# Mutating a minibinder against SoxZ, step by step

The starting design was a 65-residue minibinder, containing a strand and a long helix, that could not be placed on its target with any confidence. That target was SoxZ, a protein of the thiosulfate oxidation carrier complex from Desulfosporosinus, and the sequence used may be one domain of it.

Target sequence: MPYLTTGLLHSPSYEADKESCMLSVNISNDDTSTVAVQIEGFFQSGTAKMKYVEEFFTLTAGTVVLKNYFVPFSAFEFVFFVSSQAVEVSVWSKDANGNLTSAQLVEAEVSA

Starting design: DKYKSDEYVPAIHSEHDGKSFDVYLPKSMSYKKSQKILIKAVENIEKNGGKDLDAYVEKLIKEYQ

Structure prediction before any mutation:
Amino acid sequence: MPYLTTGLLHSPSYEADKESCMLSVNISNDDTSTVAVQIEGFFQSGTAKMKYVEEFFTLTAGTVVLKNYFVPFSAFEFVFFVSSQAVEVSVWSKDANGNLTSAQLVEAEVSA
Amino acid sequence: DKYKSDEYVPAIHSEHDGKSFDVYLPKSMSYKKSQKILIKAVENIEKNGGKDLDAYVEKLIKEYQ
Repeated sequence: MPYLTTGLLHSPSYEADKESCMLSVNISNDDTSTVAVQIEGFFQSGTAKMKYVEEFFTLTAGTVVLKNYFVPFSAFEFVFFVSSQAVEVSVWSKDANGNLTSAQLVEAEVSA
Repeated sequence: DKYKSDEYVPAIHSEHDGKSFDVYLPKSMSYKKSQKILIKAVENIEKNGGKDLDAYVEKLIKEYQ
């Protein structure tokens, strides 16, 4: 099962107002079968990562879902477990008006 | 509905021991206050199983406003 991560992200909006603290996650099932998706979101507190997002759902073939998460943290990470390599994940920051401002790199984890 | 969409943001969405927890915070709350509340809310979920989480968060919001 593929494992994808943003890695630990540092938010430049941490010092800005609260409304620029949203993360948009687009998940596309490009497979021909229904797939499973698990999302875990973490923020860093001191030396620990604390999980504050965990959800699981399925996507029928050819469908897309958009998820929005509040990230009022200087450092955070999102991790995606998907049941197929044909599942694509894109992650974007949003500004106070809800406009997408930057894409965040999402990479497959190399470890076993 | 207790959450007026224009005034609140969804801040926690997690599952712990088969229970689902959703926490909403005011858009008007400062970045640092939001962070403090979320740390305490996550600690409640982990340590107390989210007992009375909604009331606890509501109390924290009033204290930090």

Every structure and every effect on binding described here was computed, not measured. Each step mutated the best design so far, called the incumbent, and was judged against it. Residues belong to the binder unless assigned to the target, SoxZ.

## Tyr31 to Asn and Leu38 to Ile

Two helix mutations, Tyr31 to Asn and Leu38 to Ile, together improved predicted binding and gave a new incumbent. The binder now had a defined position. Asn31 hydrogen-bonded to the backbone of target Ser13 and lay against target Pro72, while Ile38 nestled among SoxZ's Phe43, Tyr52, Pro72 and Phe73. An aliphatic side chain suits such an aromatic patch, but neither mutation can be credited alone.

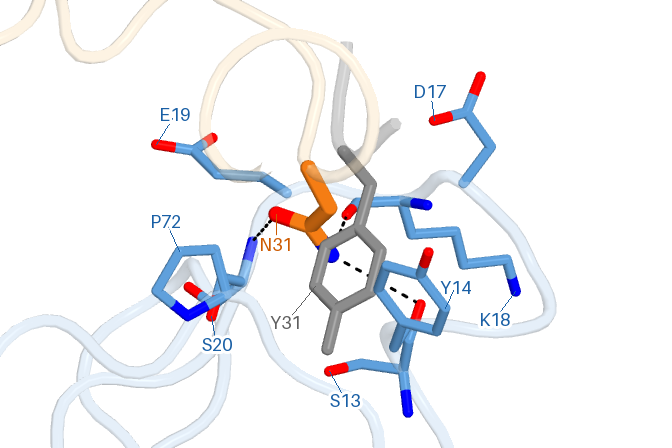
Tyr31 to Asn near target Ser13, Asp17 and Pro72, with the old side chain gray, the new one orange and target residues blue. Throughout, dashed lines are the polar contacts of just the one model drawn; only those that persist from model to model count as bonds in the text.

## Ile38 to Phe

With Ile38 mutated to Phe, predicted affinity fell sharply. Isoleucine had fitted among the target's rings, whereas this variant had no reliable placement. The patch probably lacked room for another rigid ring, and Ile38 stayed.

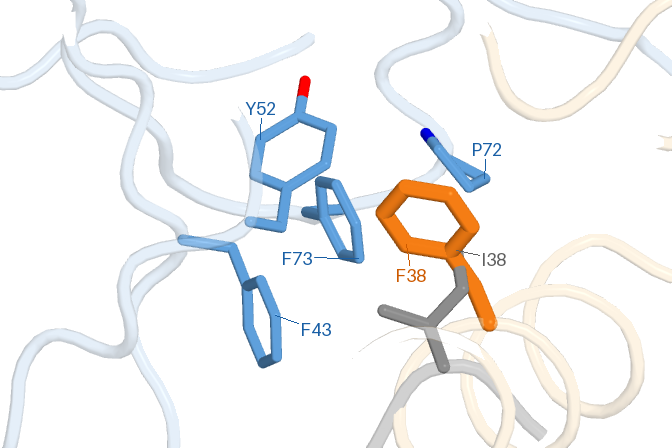
Ile38 to Phe among target Phe43, Tyr52, Pro72 and Phe73.

## Val9 to Met and Val42 to Gln

Pairing Val9 to Met in the strand with Val42 to Gln in the helix reduced predicted binding, so both valines remained. Val9 had touched target Phe70, and Val42 target Met50 and Tyr52; afterwards, the binder's position was uncertain. Methionine's length or glutamine's polarity could each have disturbed these largely nonpolar contacts.

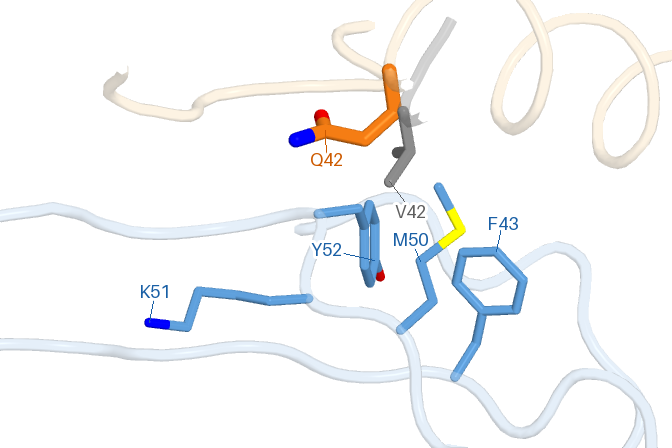
Val42 to Gln beside target Phe43, Met50 and Tyr52.

## Gln35 to Glu

Mutating Gln35 to Glu in the helix was predicted to be strongly beneficial, and the variant became the incumbent. Both side chains hydrogen-bonded to target Tyr14 and rested against it and target Phe73, but a carboxylate may accept that bond more strongly than an amide.

The surrounding interface also filled out. Lys32 gained a salt bridge with target Glu15, Ile38 reached target Phe70, and Val42 reached target Phe43, suggesting a better-seated helix.

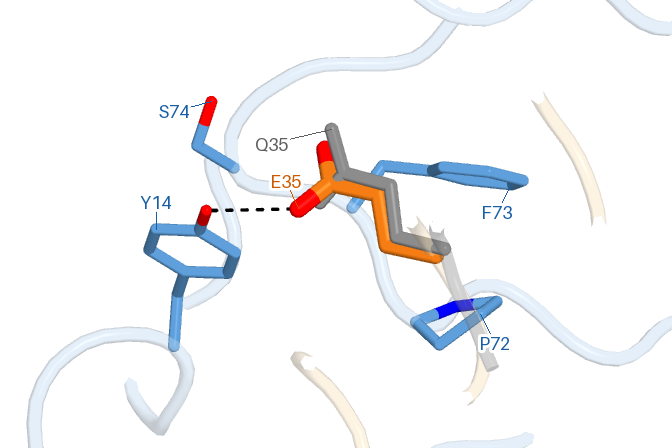
Gln35 to Glu beside target Tyr14 and Phe73.

## Glu15 to Arg

When the binder's Glu15, in the strand, was mutated to Arg, predicted affinity rose, and the mutation was carried forward. Either residue only grazed target Glu54, although neighboring Ser14 gained a contact with target Tyr52. Charges act at a distance, so replacing a negative charge near a target carboxylate with a positive one plausibly helped without close contact.

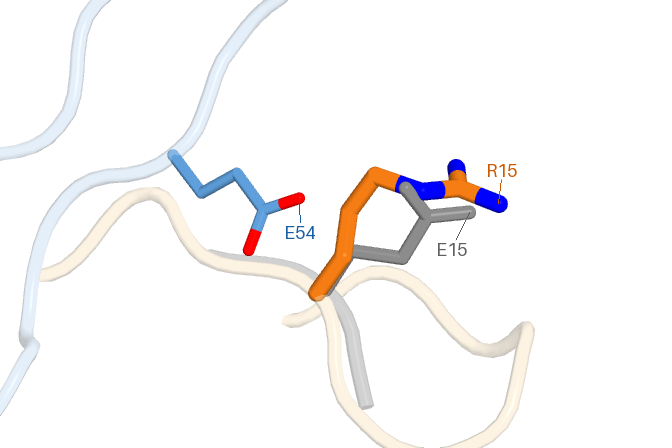
Binder Glu15 to Arg near target Glu54.

## Arg15 to Lys

Changing Arg15 to Lys left predicted binding essentially unchanged, and Arg15 was retained. Lysine skimmed target Glu54 just as arginine had, consistent with charge mattering more than shape here.

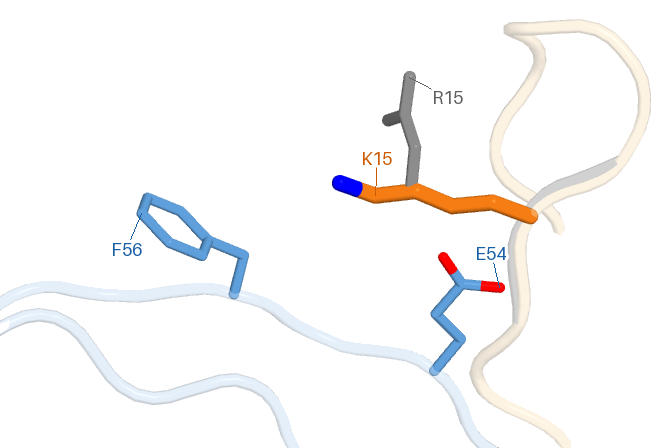
Arg15 to Lys near target Glu54 and Phe56.

## Lys32 to His

The helix mutation Lys32 to His was predicted to be neutral and was not adopted. Histidine kept the contacts with target Tyr14 and Asp17, but traded the salt bridge with target Glu15 for a hydrogen bond to the backbone of target Tyr14. Elsewhere, Ser30 gained a hydrogen bond to target Asp17, while Ile38 lost target Tyr52. These gains and losses may have cancelled.

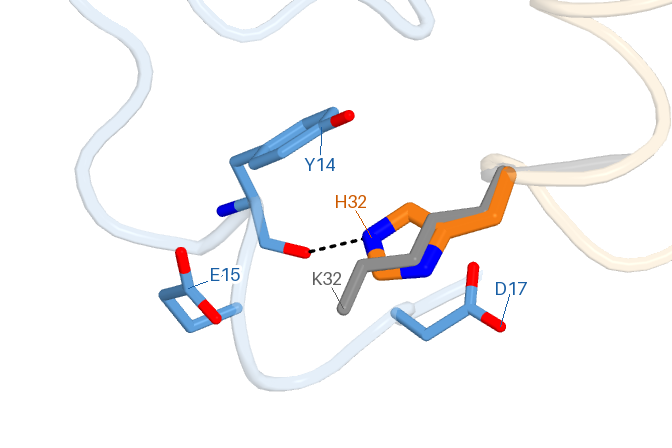
Lys32 to His beside target Tyr14, Glu15 and Asp17.

## Ile12 to Glu and Glu35 to Asp

This step combined Ile12 to Glu with Glu35 to Asp, and predicted binding was greatly reduced. Ile12, in the strand, had leaned on target Tyr52, and Glu35 had bonded to target Tyr14; the variant had no dependable position and was dropped. A charge may have spoiled the strand's nonpolar contact, or the shorter aspartate may have fallen short of its partner.

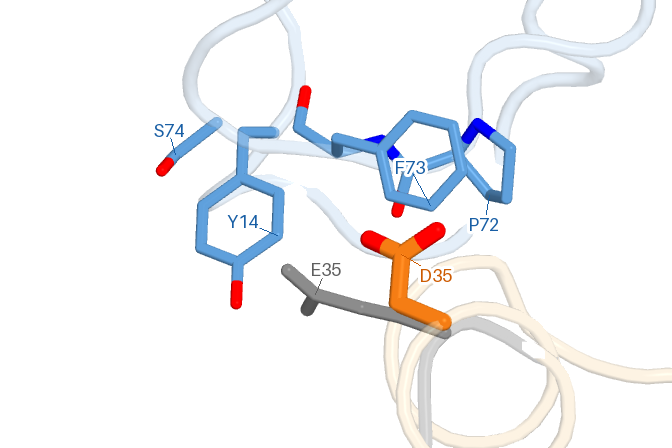
Glu35 to Asp near target Tyr14 and Phe73, with the variant laid onto the earlier design's pose.

## Ile39 to Met

Predicted affinity held steady when Ile39 in the helix was mutated to Met. Both side chains met target Phe43, so branching seemed unnecessary for this contact. The incumbent stood.

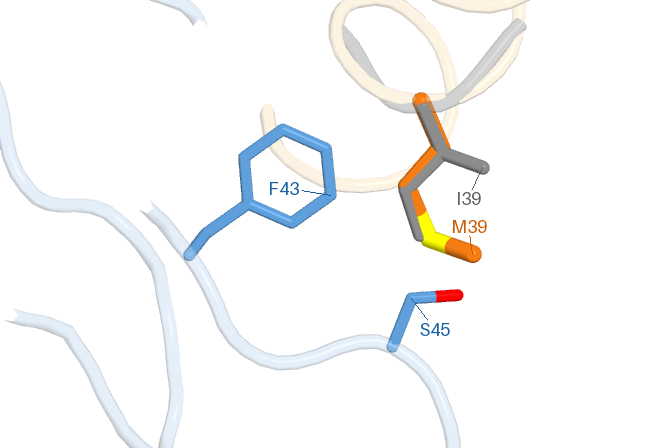
Ile39 to Met near target Phe43 and Ser45.

## Ile39 to Leu

Ile39 to Leu was also predicted to be neutral and was set aside. Leucine kept target Phe43 and added target Met50, to no evident advantage. The position appeared to accept various medium-sized hydrophobic residues.

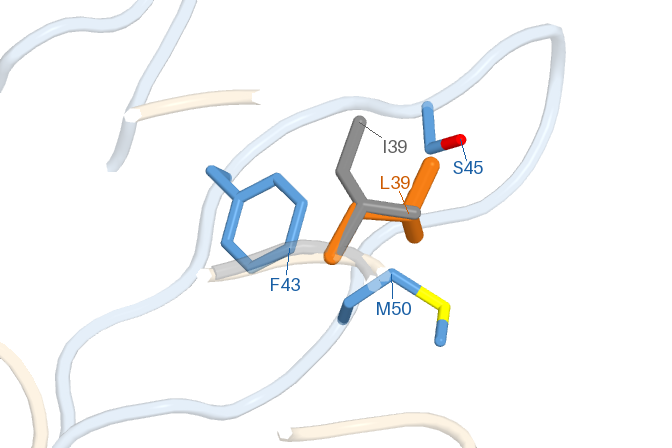
Ile39 to Leu near target Phe43, Ser45 and Met50.

## His13 to Gln

Mutating His13 to Gln in the strand made little difference to predicted binding, and histidine stayed. The backbone hydrogen bonds to target Tyr52 and Glu54 survived, the contact with target Glu55 disappeared, and Arg15 settled against target Glu54. Strands pair through main-chain atoms, which may explain why this similarly sized side chain was tolerated.

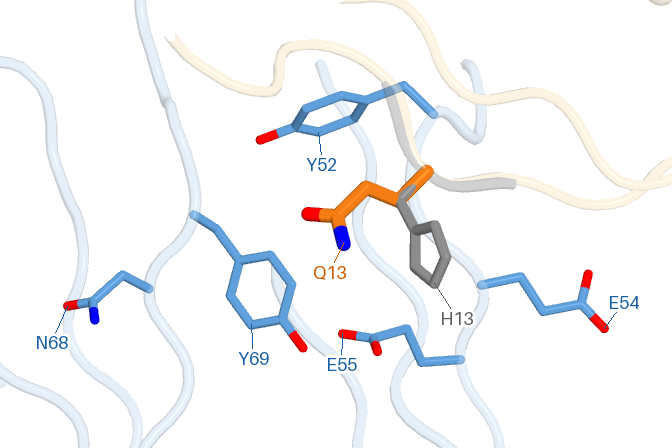
His13 to Gln alongside target Tyr52, Glu54 and Glu55.

## Glu46 to Gln

After Glu46 was mutated to Gln, farther along the helix, predicted binding was about the same, and the incumbent remained. Both residues merely brushed target Met50, so the charge probably had little role at this edge of the interface.

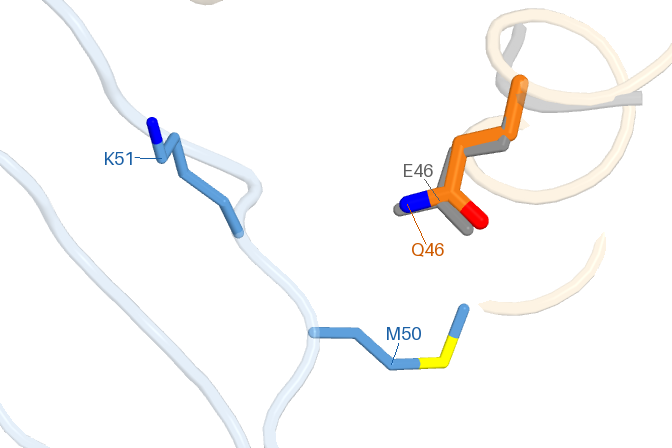
Glu46 to Gln near target Met50 and Lys51.

## Ala11 to Ile

In the strand, Ala11 to Ile was predicted to be strongly deleterious and was rejected. Isoleucine still touched target Phe70, as alanine had, but Ile38 lost that same ring and Ser14 lost target Tyr52. The added bulk probably wedged other parts of the binder away from SoxZ.

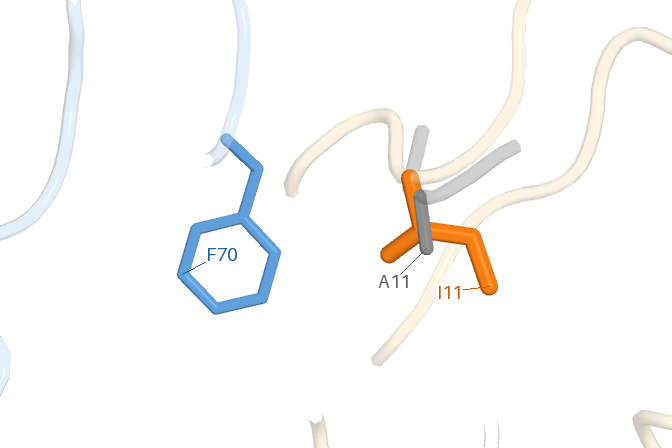
Ala11 to Ile beside target Phe70.

## Glu43 to Asn

The helix mutation Glu43 to Asn left predicted affinity roughly level and was not kept. Old and new side chains alike scarcely reached target Met50, leaving little interaction to gain or lose.

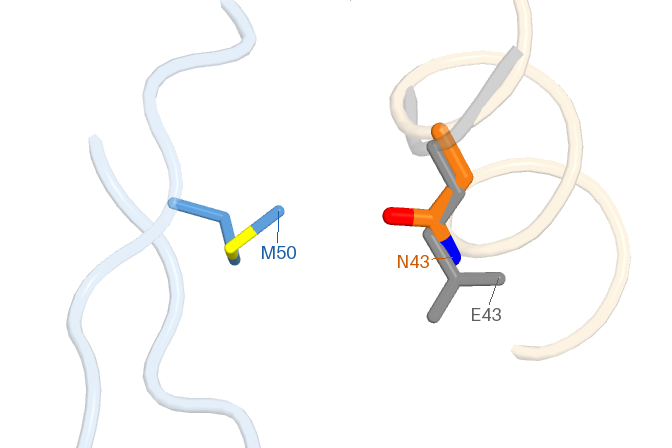
Glu43 to Asn near target Met50.

## Arg15 to Asn and Ile38 to Arg

With Arg15 to Asn and Ile38 to Arg, predicted affinity fell steeply. The complex could no longer be modelled with confidence, and the incumbent held. One mutation removed the positive charge near target Glu54; the other put a long, charged residue where isoleucine had filled the aromatic patch. The latter seems the likelier cause, though the step did not separate them.

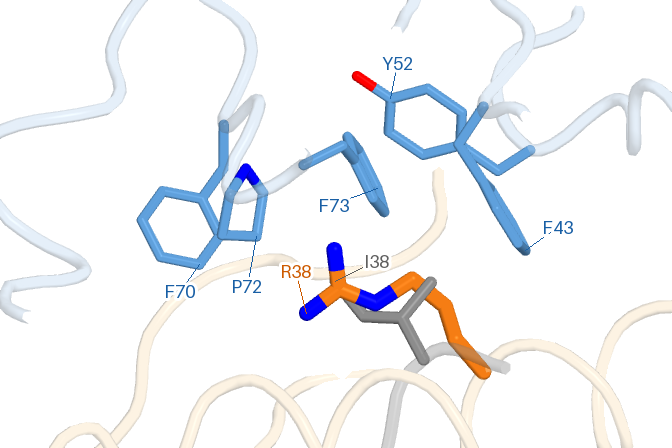
Ile38 to Arg among target Phe43, Tyr52, Phe70, Pro72 and Phe73.

## Ser30 to Arg and Ile38 to Trp

Ser30 to Arg, in a loop, together with Ile38 to Trp greatly reduced predicted binding, and both were discarded. Ser30 had only grazed target Asp17, whereas Ile38 had been central; the variant found no convincing placement. Crowding by tryptophan would match the phenylalanine result, although Arg30 may have contributed.

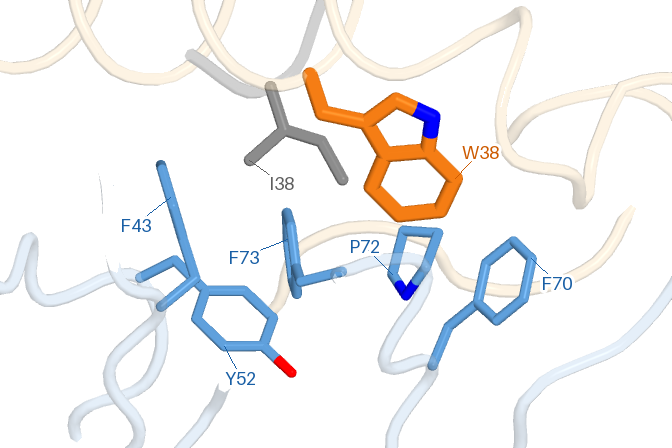
Ile38 to Trp among target Phe43, Tyr52, Phe70, Pro72 and Phe73.

## His13 to Tyr

Changing His13 to Tyr was predicted to be deleterious, so His13 remained. Tyrosine preserved the backbone pairing and the contact with target Glu55, and added target Val53 and Tyr69, while Arg15 drew against target Glu54. These contacts do not explain the decline: touching more of the target did not ensure a better prediction.

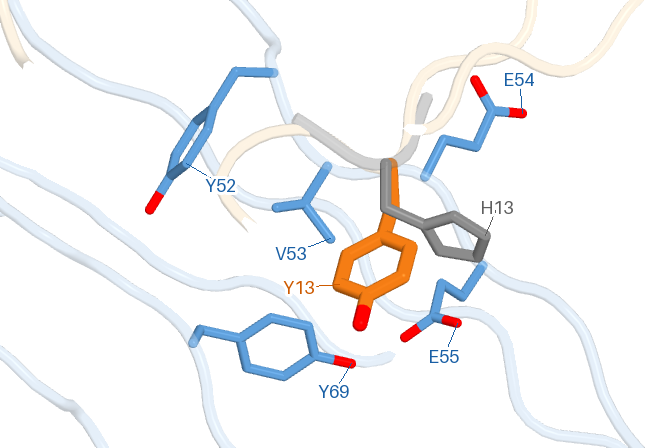
His13 to Tyr alongside target Val53, Glu54, Glu55 and Tyr69.

## Ala11 to Tyr

When Ala11 was mutated to Tyr, predicted binding was much reduced, and alanine was kept. The side chain's contact switched from target Phe70 to target Tyr52. His13 lost its backbone bond to that target tyrosine, Ser14 lost touch with it too, and Ile38 parted from target Phe43. As with isoleucine, a larger residue here seemed to unseat both strand and helix.

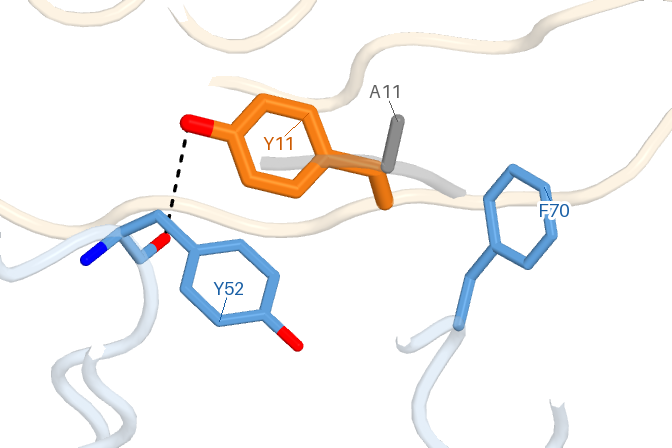
Ala11 to Tyr near target Tyr52 and Phe70.

## The best design and what SoxZ asks of a binder

The last incumbent carried Tyr31 to Asn, Leu38 to Ile, Gln35 to Glu and Glu15 to Arg. Its predicted binding was far better than the start's, and its interface was modelled with confidence.

Final design: DKYKSDEYVPAIHSRHDGKSFDVYLPKSMSNKKSEKIIIKAVENIEKNGGKDLDAYVEKLIKEYQ

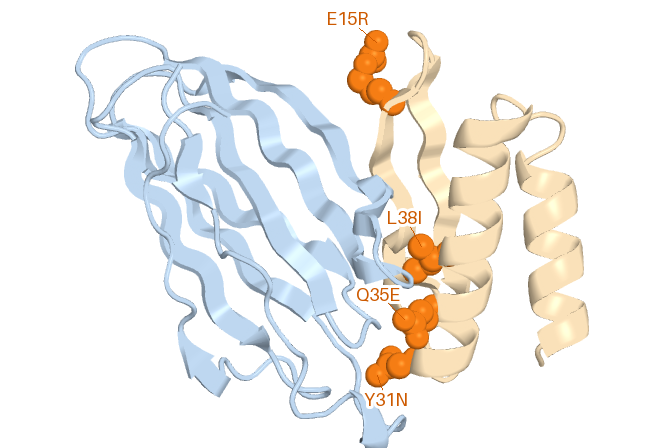
The final complex, with SoxZ pale blue, the binder pale orange and side chains that differ from the start as orange spheres.

The predictions favor a helix that sets Ile38 into the target patch of Phe43, Tyr52, Phe70, Pro72 and Phe73, supported by Val42 and a medium-sized hydrophobic residue at 39. They prefer glutamate at 35, facing target Tyr14, with Asn31 and either lysine or histidine at 32 beside target Asp17.

They also favor a strand whose backbone at 13 pairs with target Tyr52 and Glu54, with nonpolar contacts from Val9 and Ile12, a small residue at 11 and a positive charge at 15. Peripheral positions 43 and 46 tolerated losing their charge. The predictions argue against bulk at 11, tyrosine at 13 and phenylalanine at 38, and, on the weaker evidence of paired mutations, against tryptophan or arginine at 38.